# Designing an antibody against an ArnR1-like winged helix protein

A lone methionine sits among mostly charged and polar residues at this site on an ArnR1-like winged helix-turn-helix domain-containing protein from the TACK group. The binder is an antibody Fv. All structures and binding effects here come from computation rather than measurement.

Target sequence: MRMGPFERKIGLGAGARRKNRTRIEIAASMLEIAKQGVRKTQLMYMGNLSFELLQKYLESLMKADLIELQQEGNQNVYRTTQKGLQFLRDYQDLQKHAAALASKKSMLEKFLSK

Starting antibody: VH: QVQLQHSGGGLEQPGGSLRISCAASGFTIRDHRMSWVRQAPGKGLQWVSTINVADGETHYADSVRGRFTVSRDTSKNMVYLQMNSLRVEDTALYYCVKFGTLKDFWGQGTLVTVSS VL: DIQMTQSPATLSVSPGETVTLSCRASQSIKSLVAWYRHKAGQAPMILVSGASTRGSGAPARFSGSGYGTEFTLTITSLQSEDFAVYYCLQILSTVRTFGQGTKVEVK

Predicted structure:
């Protein structure tokens, strides 16, 4: 099944998601992982990120105030902010609407096929 | 332990200038936003300004924009507020603040008095 | 700028009572509000962030709720240290704004 450009951009197709994660999907994954506070190396490992991508996204997420650096004992951890949690809620809403849209599209297409 | 230590408060005349400072210890300010909040006598808390230390981006309350400048010196772990064209209504206790998601750190405050 | 309006301005109550403080934003800030208690001579203390998440060290008697433009802070079983001024703060915009405060005083 081939996805249109719109569905690939918002991550609706399983095959496309496996090959290329969207910027929003990567950001959401990092924010989800960092809810409890994680070290940088944990974030890289758990997020399946290269060091270069980790640095790029951390810089972007910190500039947007979606993630913050905190000191916990002897270690610095990254923790999702309240704005970051709101980003995650909005992303989950987006995924719900995208799934509903894909389902309705599939139903309509069934009317047109044998 | 995180501490925010103030210096530089005092008395000035309207139209004058003053710089107040905040020294951070227990963390490096480089990766954080640092803010100034003030409280005028008998009034509530008012946010004044914020600096994103990493890239130097700044934001100001309307009441101080164009007159106050927030800055940092990462090598000294310091944040500054340069206050120009002072007005009587700028009289307040000024706090240096590191806002956080579950916990803030506040300095003790430094008093700035503007009067003739 | 996003205006934050608190009500009431002053609340006279007895220890042990349950009170609710209100905060209204001039535009939707979703859940991006924080609540503070400020006792004279002390630094302000964060009580609630993200409308309903209790801050580190905030007593369990504090709870918050709300979304969009209307927010509340509830204090159950008021203690002596709760006679103070309370502020809401919008945290959506980088230009942050406090409400004008609600003073909770002993009856």

H: and L: mark the antibody's heavy and light chains, each numbered sequentially; unprefixed residues are the target's. The parent sequence is the best design so far.

## 1. H:D31Y + H:T101K + L:L32Y + L:G50K

H:Asp31 rests on Leu69, and H:Thr101 hydrogen-bonds to Glu68. L:Leu32 lies against Gln82, Lys83 and Gln86, while L:Gly50 grazes Gln82. Would this variant outcompete the parent sequence?

No, it is predicted to lose badly, with no reliable binding arrangement. Four larger side chains may crowd the interface.

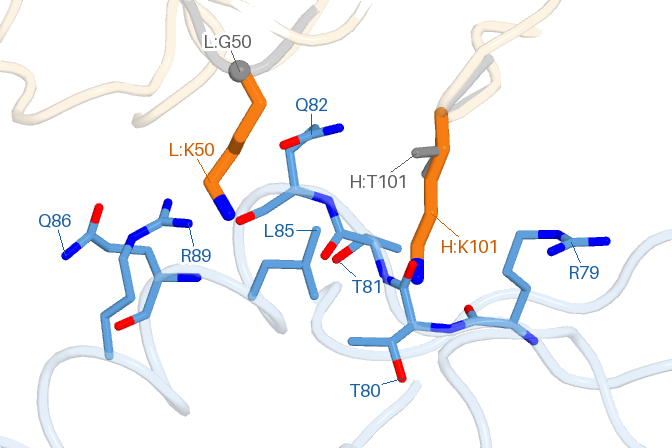
H:T101K and L:G50K overlaid on the parent's pose near Thr81 and Gln82, with old side chains gray, new ones orange and target residues blue. Here and below, any dashes link polar atoms that lie close in one sampled model; the text follows the consensus of the predictions, so the two can differ.

## 2. H:A54R

H:Ala54, in CDR-H2, has no steady contact with the target. Does arginine strengthen binding?

Yes, predicted binding strengthens, and the substitution is kept. H:Arg54 makes no lasting contact either, so the contacts leave the gain unexplained.

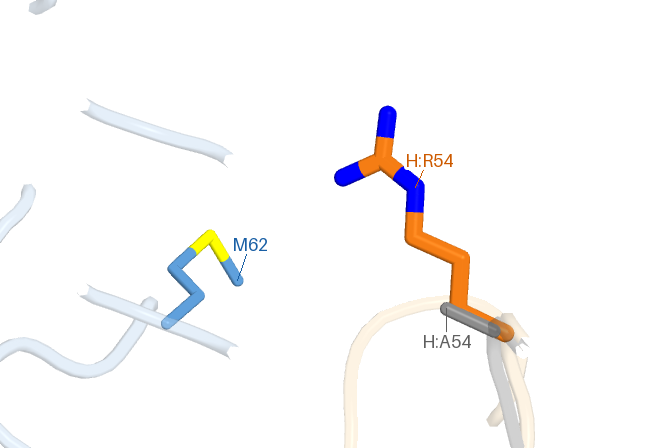
H:A54R shown with Met62.

## 3. H:D31W + H:T101N + L:L32S + L:I91H

H:Asp31 touches Leu69, while H:Thr101, L:Leu32 and L:Ile91 gather around Gln82. Is this variant a stronger or weaker binder than its parent?

Much weaker, by prediction, and its placement is uncertain. Swapping two hydrophobic side chains for polar ones may undo the packing around Gln82, though no substitution is isolated.

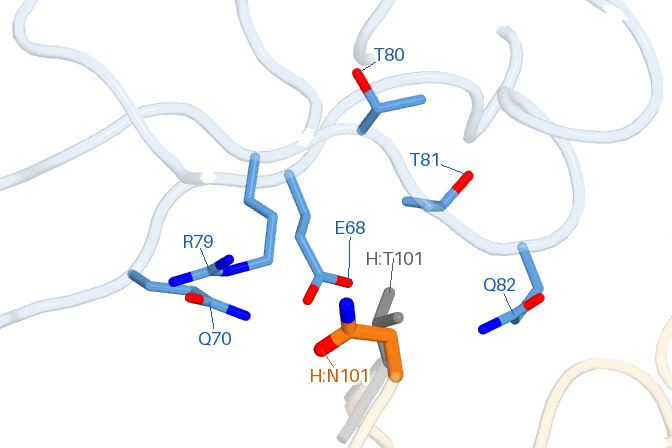
H:T101N overlaid on the parent's pose near Glu68, Thr81 and Gln82.

## 4. H:H32W + L:S49N + L:I91H + L:R96Y

H:His32 leans on Leu69, L:Ser49 and L:Ile91 meet Gln82, and L:Arg96 forms a salt bridge with Asp65. Would this variant outcompete its parent?

No, it is expected to fall far behind, and no dependable pose emerges. Tyrosine cannot replace arginine's charge at Asp65, one of several possible costs.

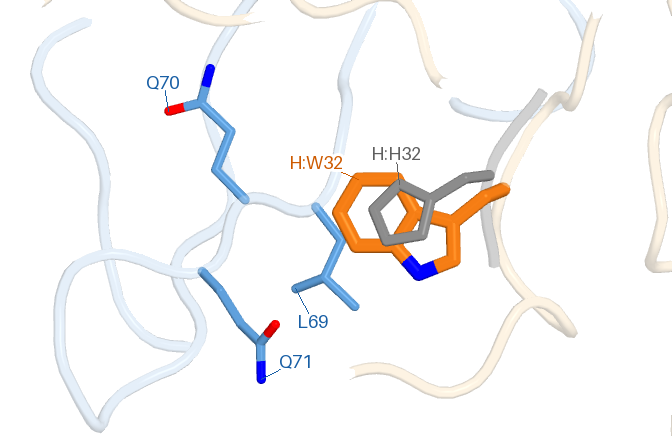
H:H32W beside Leu69, Gln70 and Gln71.

## 5. H:T28D + H:R54G + H:T101V + L:K30Y

H:Thr28 and H:Arg54 lack steady contacts. H:Thr101 bonds to Glu68, and L:Lys30 pairs with Asp90 while lying against Gln86. Do these substitutions strengthen binding?

No, computed binding gets much weaker, without a convincing pose. Losing a hydroxyl, a salt bridge and the favorable H:Arg54 could all contribute.

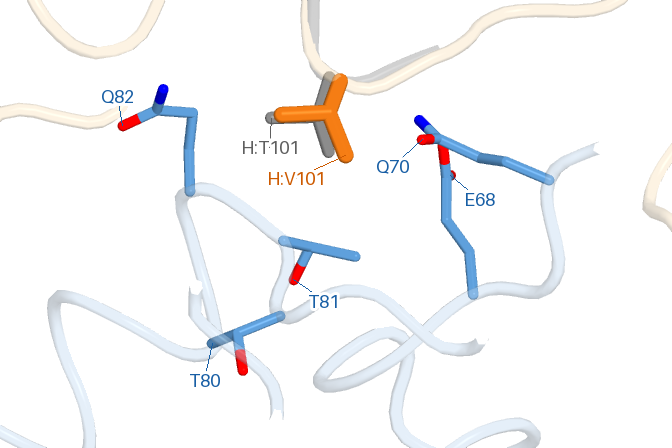
H:T101V near Glu68, Thr81 and Gln82.

## 6. L:G50R

L:Gly50, in CDR-L2, only brushes Gln82. Is the arginine variant a stronger or weaker binder?

Far weaker in the model, which cannot place it reliably. There may be little room here, consistent with the lysine in variant 1.

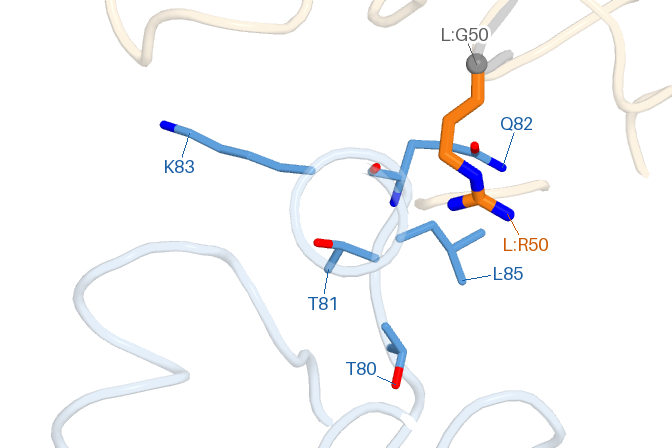
L:G50R overlaid on the parent's pose near Gln82 and Lys83.

## 7. H:R33Q

H:Arg33, in CDR-H1, hydrogen-bonds to the backbone of Met62 and Lys63 and forms a salt bridge with Asp65. Would glutamine outcompete it?

No, it is predicted to lose heavily, leaving the pose unresolved. Shorter and neutral, glutamine probably cannot hold both the backbone and the acid.

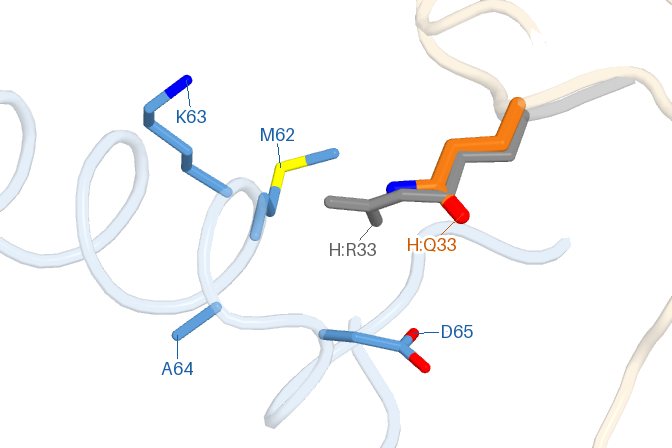
H:R33Q overlaid on the parent's pose beside Met62, Lys63 and Asp65.

## 8. H:N52R

H:Asn52, in CDR-H2, scarcely reaches Lys63. Does arginine strengthen binding?

Yes, modelled binding improves, and this becomes the parent sequence. H:Arg52 packs against Lys63; the added contact apparently outweighs bringing two positive charges together.

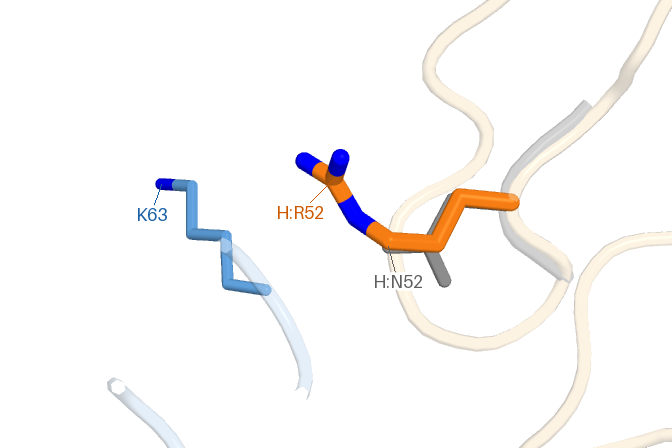
H:N52R beside Lys63.

## 9. H:R52W + H:K103R + L:V33L + L:L92Y

H:Arg52 lies against Lys63, and the backbone of L:Leu92 hydrogen-bonds to Lys83. H:Lys103 and L:Val33 have no regular target partners. Is this variant stronger or weaker?

It is predicted to be stronger, and all four substitutions carry forward. H:Trp52 covers Met62 and Lys63 without charge repulsion, a plausible but not isolated source of the gain. H:Arg103 and L:Leu33 still lack steady contacts, and L:Tyr92 only skims Lys83. Packing is lost between H:Asp31 and Leu69, and between L:Ile91 and Gln82.

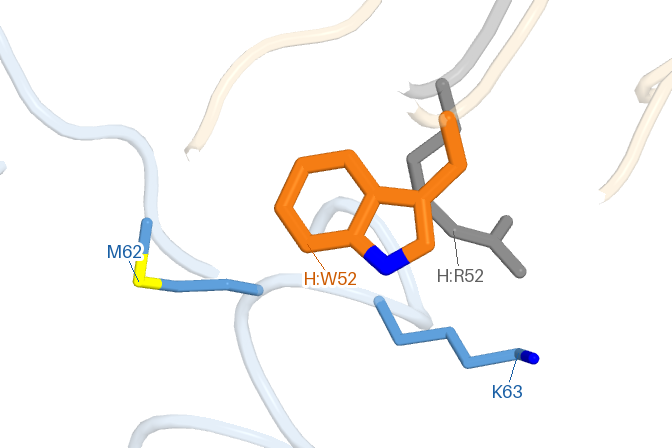
H:R52W beside Met62 and Lys63.

## 10. H:R33W + H:D55Y + L:G50Y + L:S93H

H:Arg33 holds Asp65 and the nearby backbone, and H:Asp55 pairs with Lys63. L:Gly50 and L:Ser93 lightly touch Gln82 and Lys83, respectively. Would this variant outcompete its parent?

No, it is expected to lose by a wide margin. The antibody adopts a different pose, with H:Trp33 on Thr41, Met44 and Tyr45, and L:Tyr50 on Ile26, Ser29 and Gly47. Removing two salt bridges while adding bulk may make the original fit untenable.

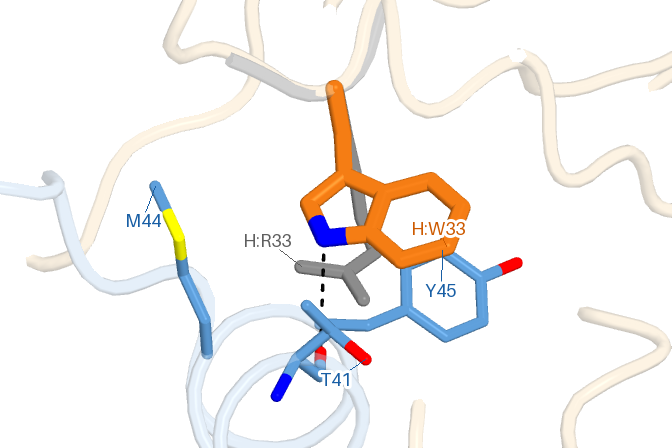
H:R33W near Thr41, Met44 and Tyr45, with the parent overlaid on the new pose.

## 11. H:W52N

H:Trp52 packs against Met62 and Lys63. Does restoring asparagine strengthen binding?

No, predicted binding weakens. H:Asn52 hardly meets Lys63 and leaves Met62, although H:Asp31 regains Leu69. This single change supports a large side chain here, probably to cover the methionine and the lysine's hydrocarbon stem.

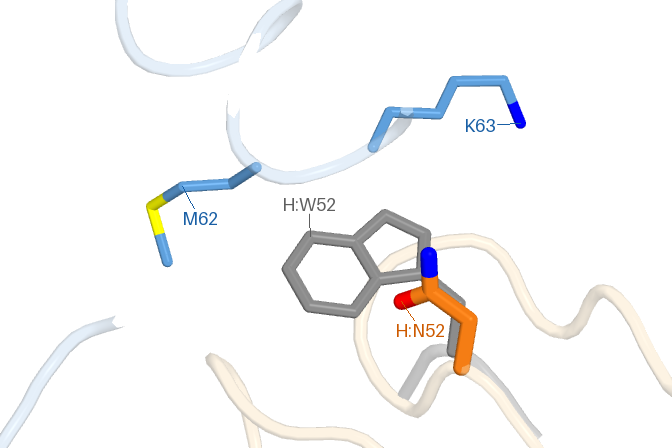
H:W52N beside Met62 and Lys63.

## 12. H:F27Y

H:Phe27, in CDR-H1, rests against Gln71. Is the tyrosine variant stronger or weaker?

Neither; it is computed to be about on par, so the parent stays. H:Tyr27 keeps the packing, and its hydroxyl seems to add little. A salt bridge appears between H:Arg54 and Glu59, without a net gain.

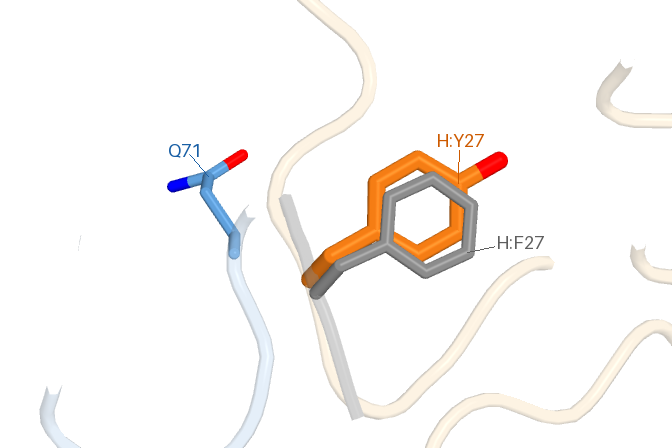
H:F27Y beside Gln71.

## 13. H:R33K + H:W52N + H:T101V + L:K30Y

H:Arg33 grips Asp65 and the backbone of Met62 and Lys63, two residues that H:Trp52 covers. H:Thr101 bonds to Glu68, and L:Lys30 pairs with Asp90. Would this variant outcompete its parent?

No, it is predicted to trail far behind. H:Lys33 keeps the salt bridge but loses the bond to Met62, and H:Asn52 barely reaches Lys63. H:Val101 bonds to Glu68 only through its backbone, and L:Tyr30 keeps Gln86 but gives up Asp90. L:Ser49 also loses a hydrogen bond to Gln82. Together these losses probably outweigh the contacts recovered at Leu69 and Lys83.

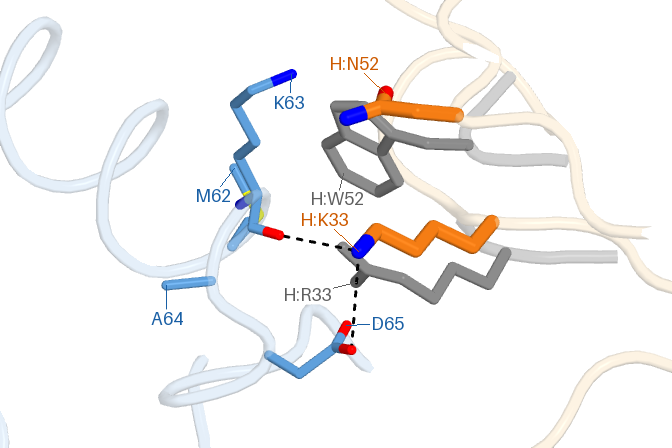
H:R33K and H:W52N beside Met62, Lys63 and Asp65.

## 14. H:R33Q

H:Arg33 still engages Met62, Lys63 and Asp65, now with H:Trp52 present. Does glutamine strengthen binding in this setting?

No, modelled binding is again much weaker, with no trustworthy pose. The tryptophan's packing apparently cannot substitute for arginine's polar network.

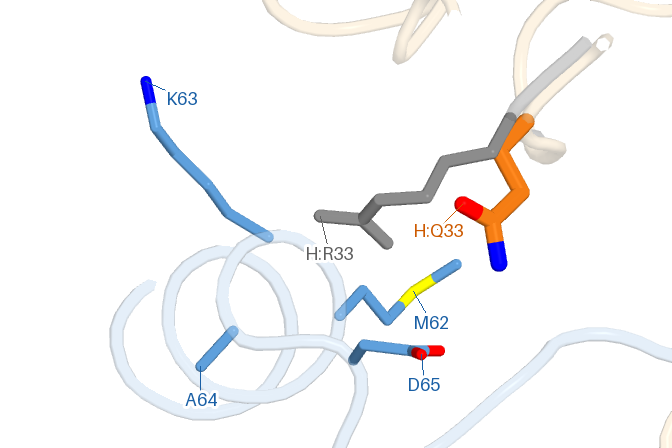
H:R33Q overlaid on the parent's pose near Met62, Lys63 and Asp65.

## 15. H:F27E

The ring of H:Phe27 lies on Gln71. Is the glutamate variant stronger or weaker?

Neither; predicted binding is about level, and the parent is retained. H:Glu27 only grazes Gln71, while H:Arg54 again pairs with Glu59. The ring may matter little, or the salt bridge may offset its loss.

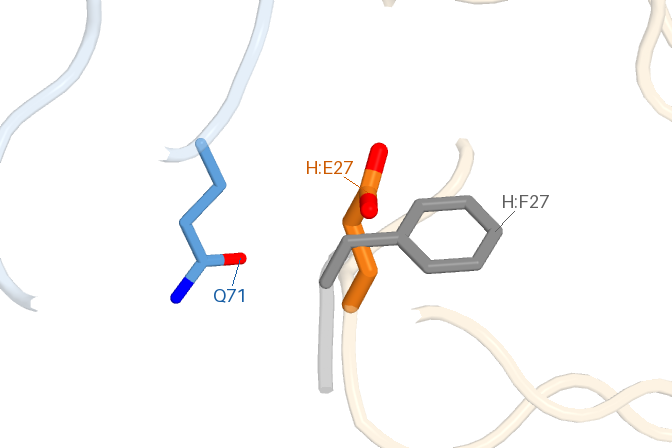
H:F27E beside Gln71.

## 16. H:G26N + H:R33I + H:F105R + L:S49E

H:Gly26 brushes Gln71, and H:Arg33 binds Asp65 and the neighboring backbone. H:Phe105 has no steady target contact, while the framework residue L:Ser49 hydrogen-bonds to Gln82. Would this variant outcompete its parent?

No, it is expected to fare far worse, and its pose is unsettled. Isoleucine offers none of arginine's polar interactions, a likely cost, though the other substitutions may contribute.

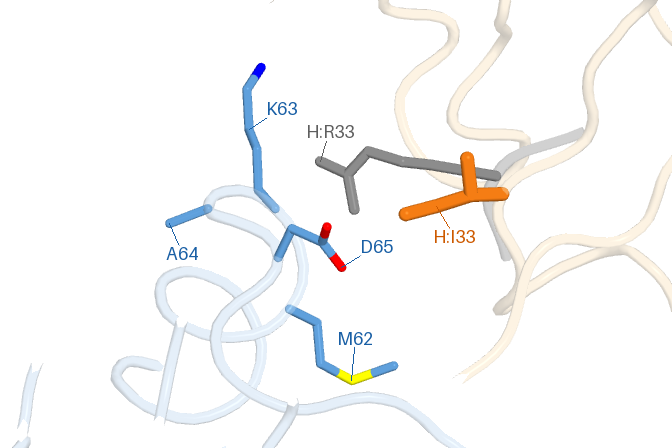
H:R33I overlaid on the parent's pose near Met62, Lys63 and Asp65.

## What the target wants

The best design is variant 9, carrying H:A54R + H:N52W + H:K103R + L:V33L + L:L92Y relative to the start. It is predicted to bind far better than the starting antibody, with a confidently modelled interface.

Final antibody: VH: QVQLQHSGGGLEQPGGSLRISCAASGFTIRDHRMSWVRQAPGKGLQWVSTIWVRDGETHYADSVRGRFTVSRDTSKNMVYLQMNSLRVEDTALYYCVKFGTLRDFWGQGTLVTVSS VL: DIQMTQSPATLSVSPGETVTLSCRASQSIKSLLAWYRHKAGQAPMILVSGASTRGSGAPARFSGSGYGTEFTLTITSLQSEDFAVYYCLQIYSTVRTFGQGTKVEVK

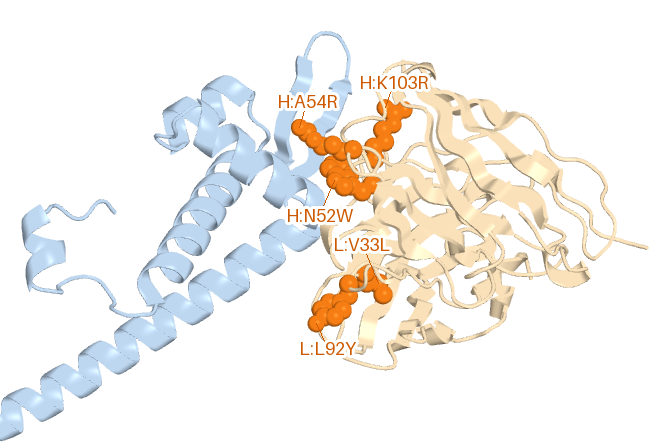
The final complex, with the target pale blue, the antibody pale orange and side chains that differ from the start as orange spheres.

The predictions favor a charged network around Met62, Lys63 and Asp65. H:Arg33 has the clearest support, bonding to the backbone and sharing Asp65 with L:Arg96. H:Asp55 and H:Glu57 complement Lys63. Position H:52 prefers a large side chain, with tryptophan covering both Met62 and Lys63. Arginine is favored over alanine at H:54, for unclear reasons.

Elsewhere, the favored design places the hydroxyl of H:Thr101 at Glu68, hydrophobic L:Leu32 against Gln82 and Lys83, small polar L:Ser49 at Gln82, and positive L:Lys30 at Asp90. These positions change only in combinations, so their individual importance is uncertain. H:His32 meets Leu69 and Gln71, while H:27 tolerates tyrosine or glutamate.

The predictions argue against replacing H:Arg33, shrinking H:Trp52 to asparagine, putting a bulky residue at L:Gly50, or giving up several established polar contacts at once.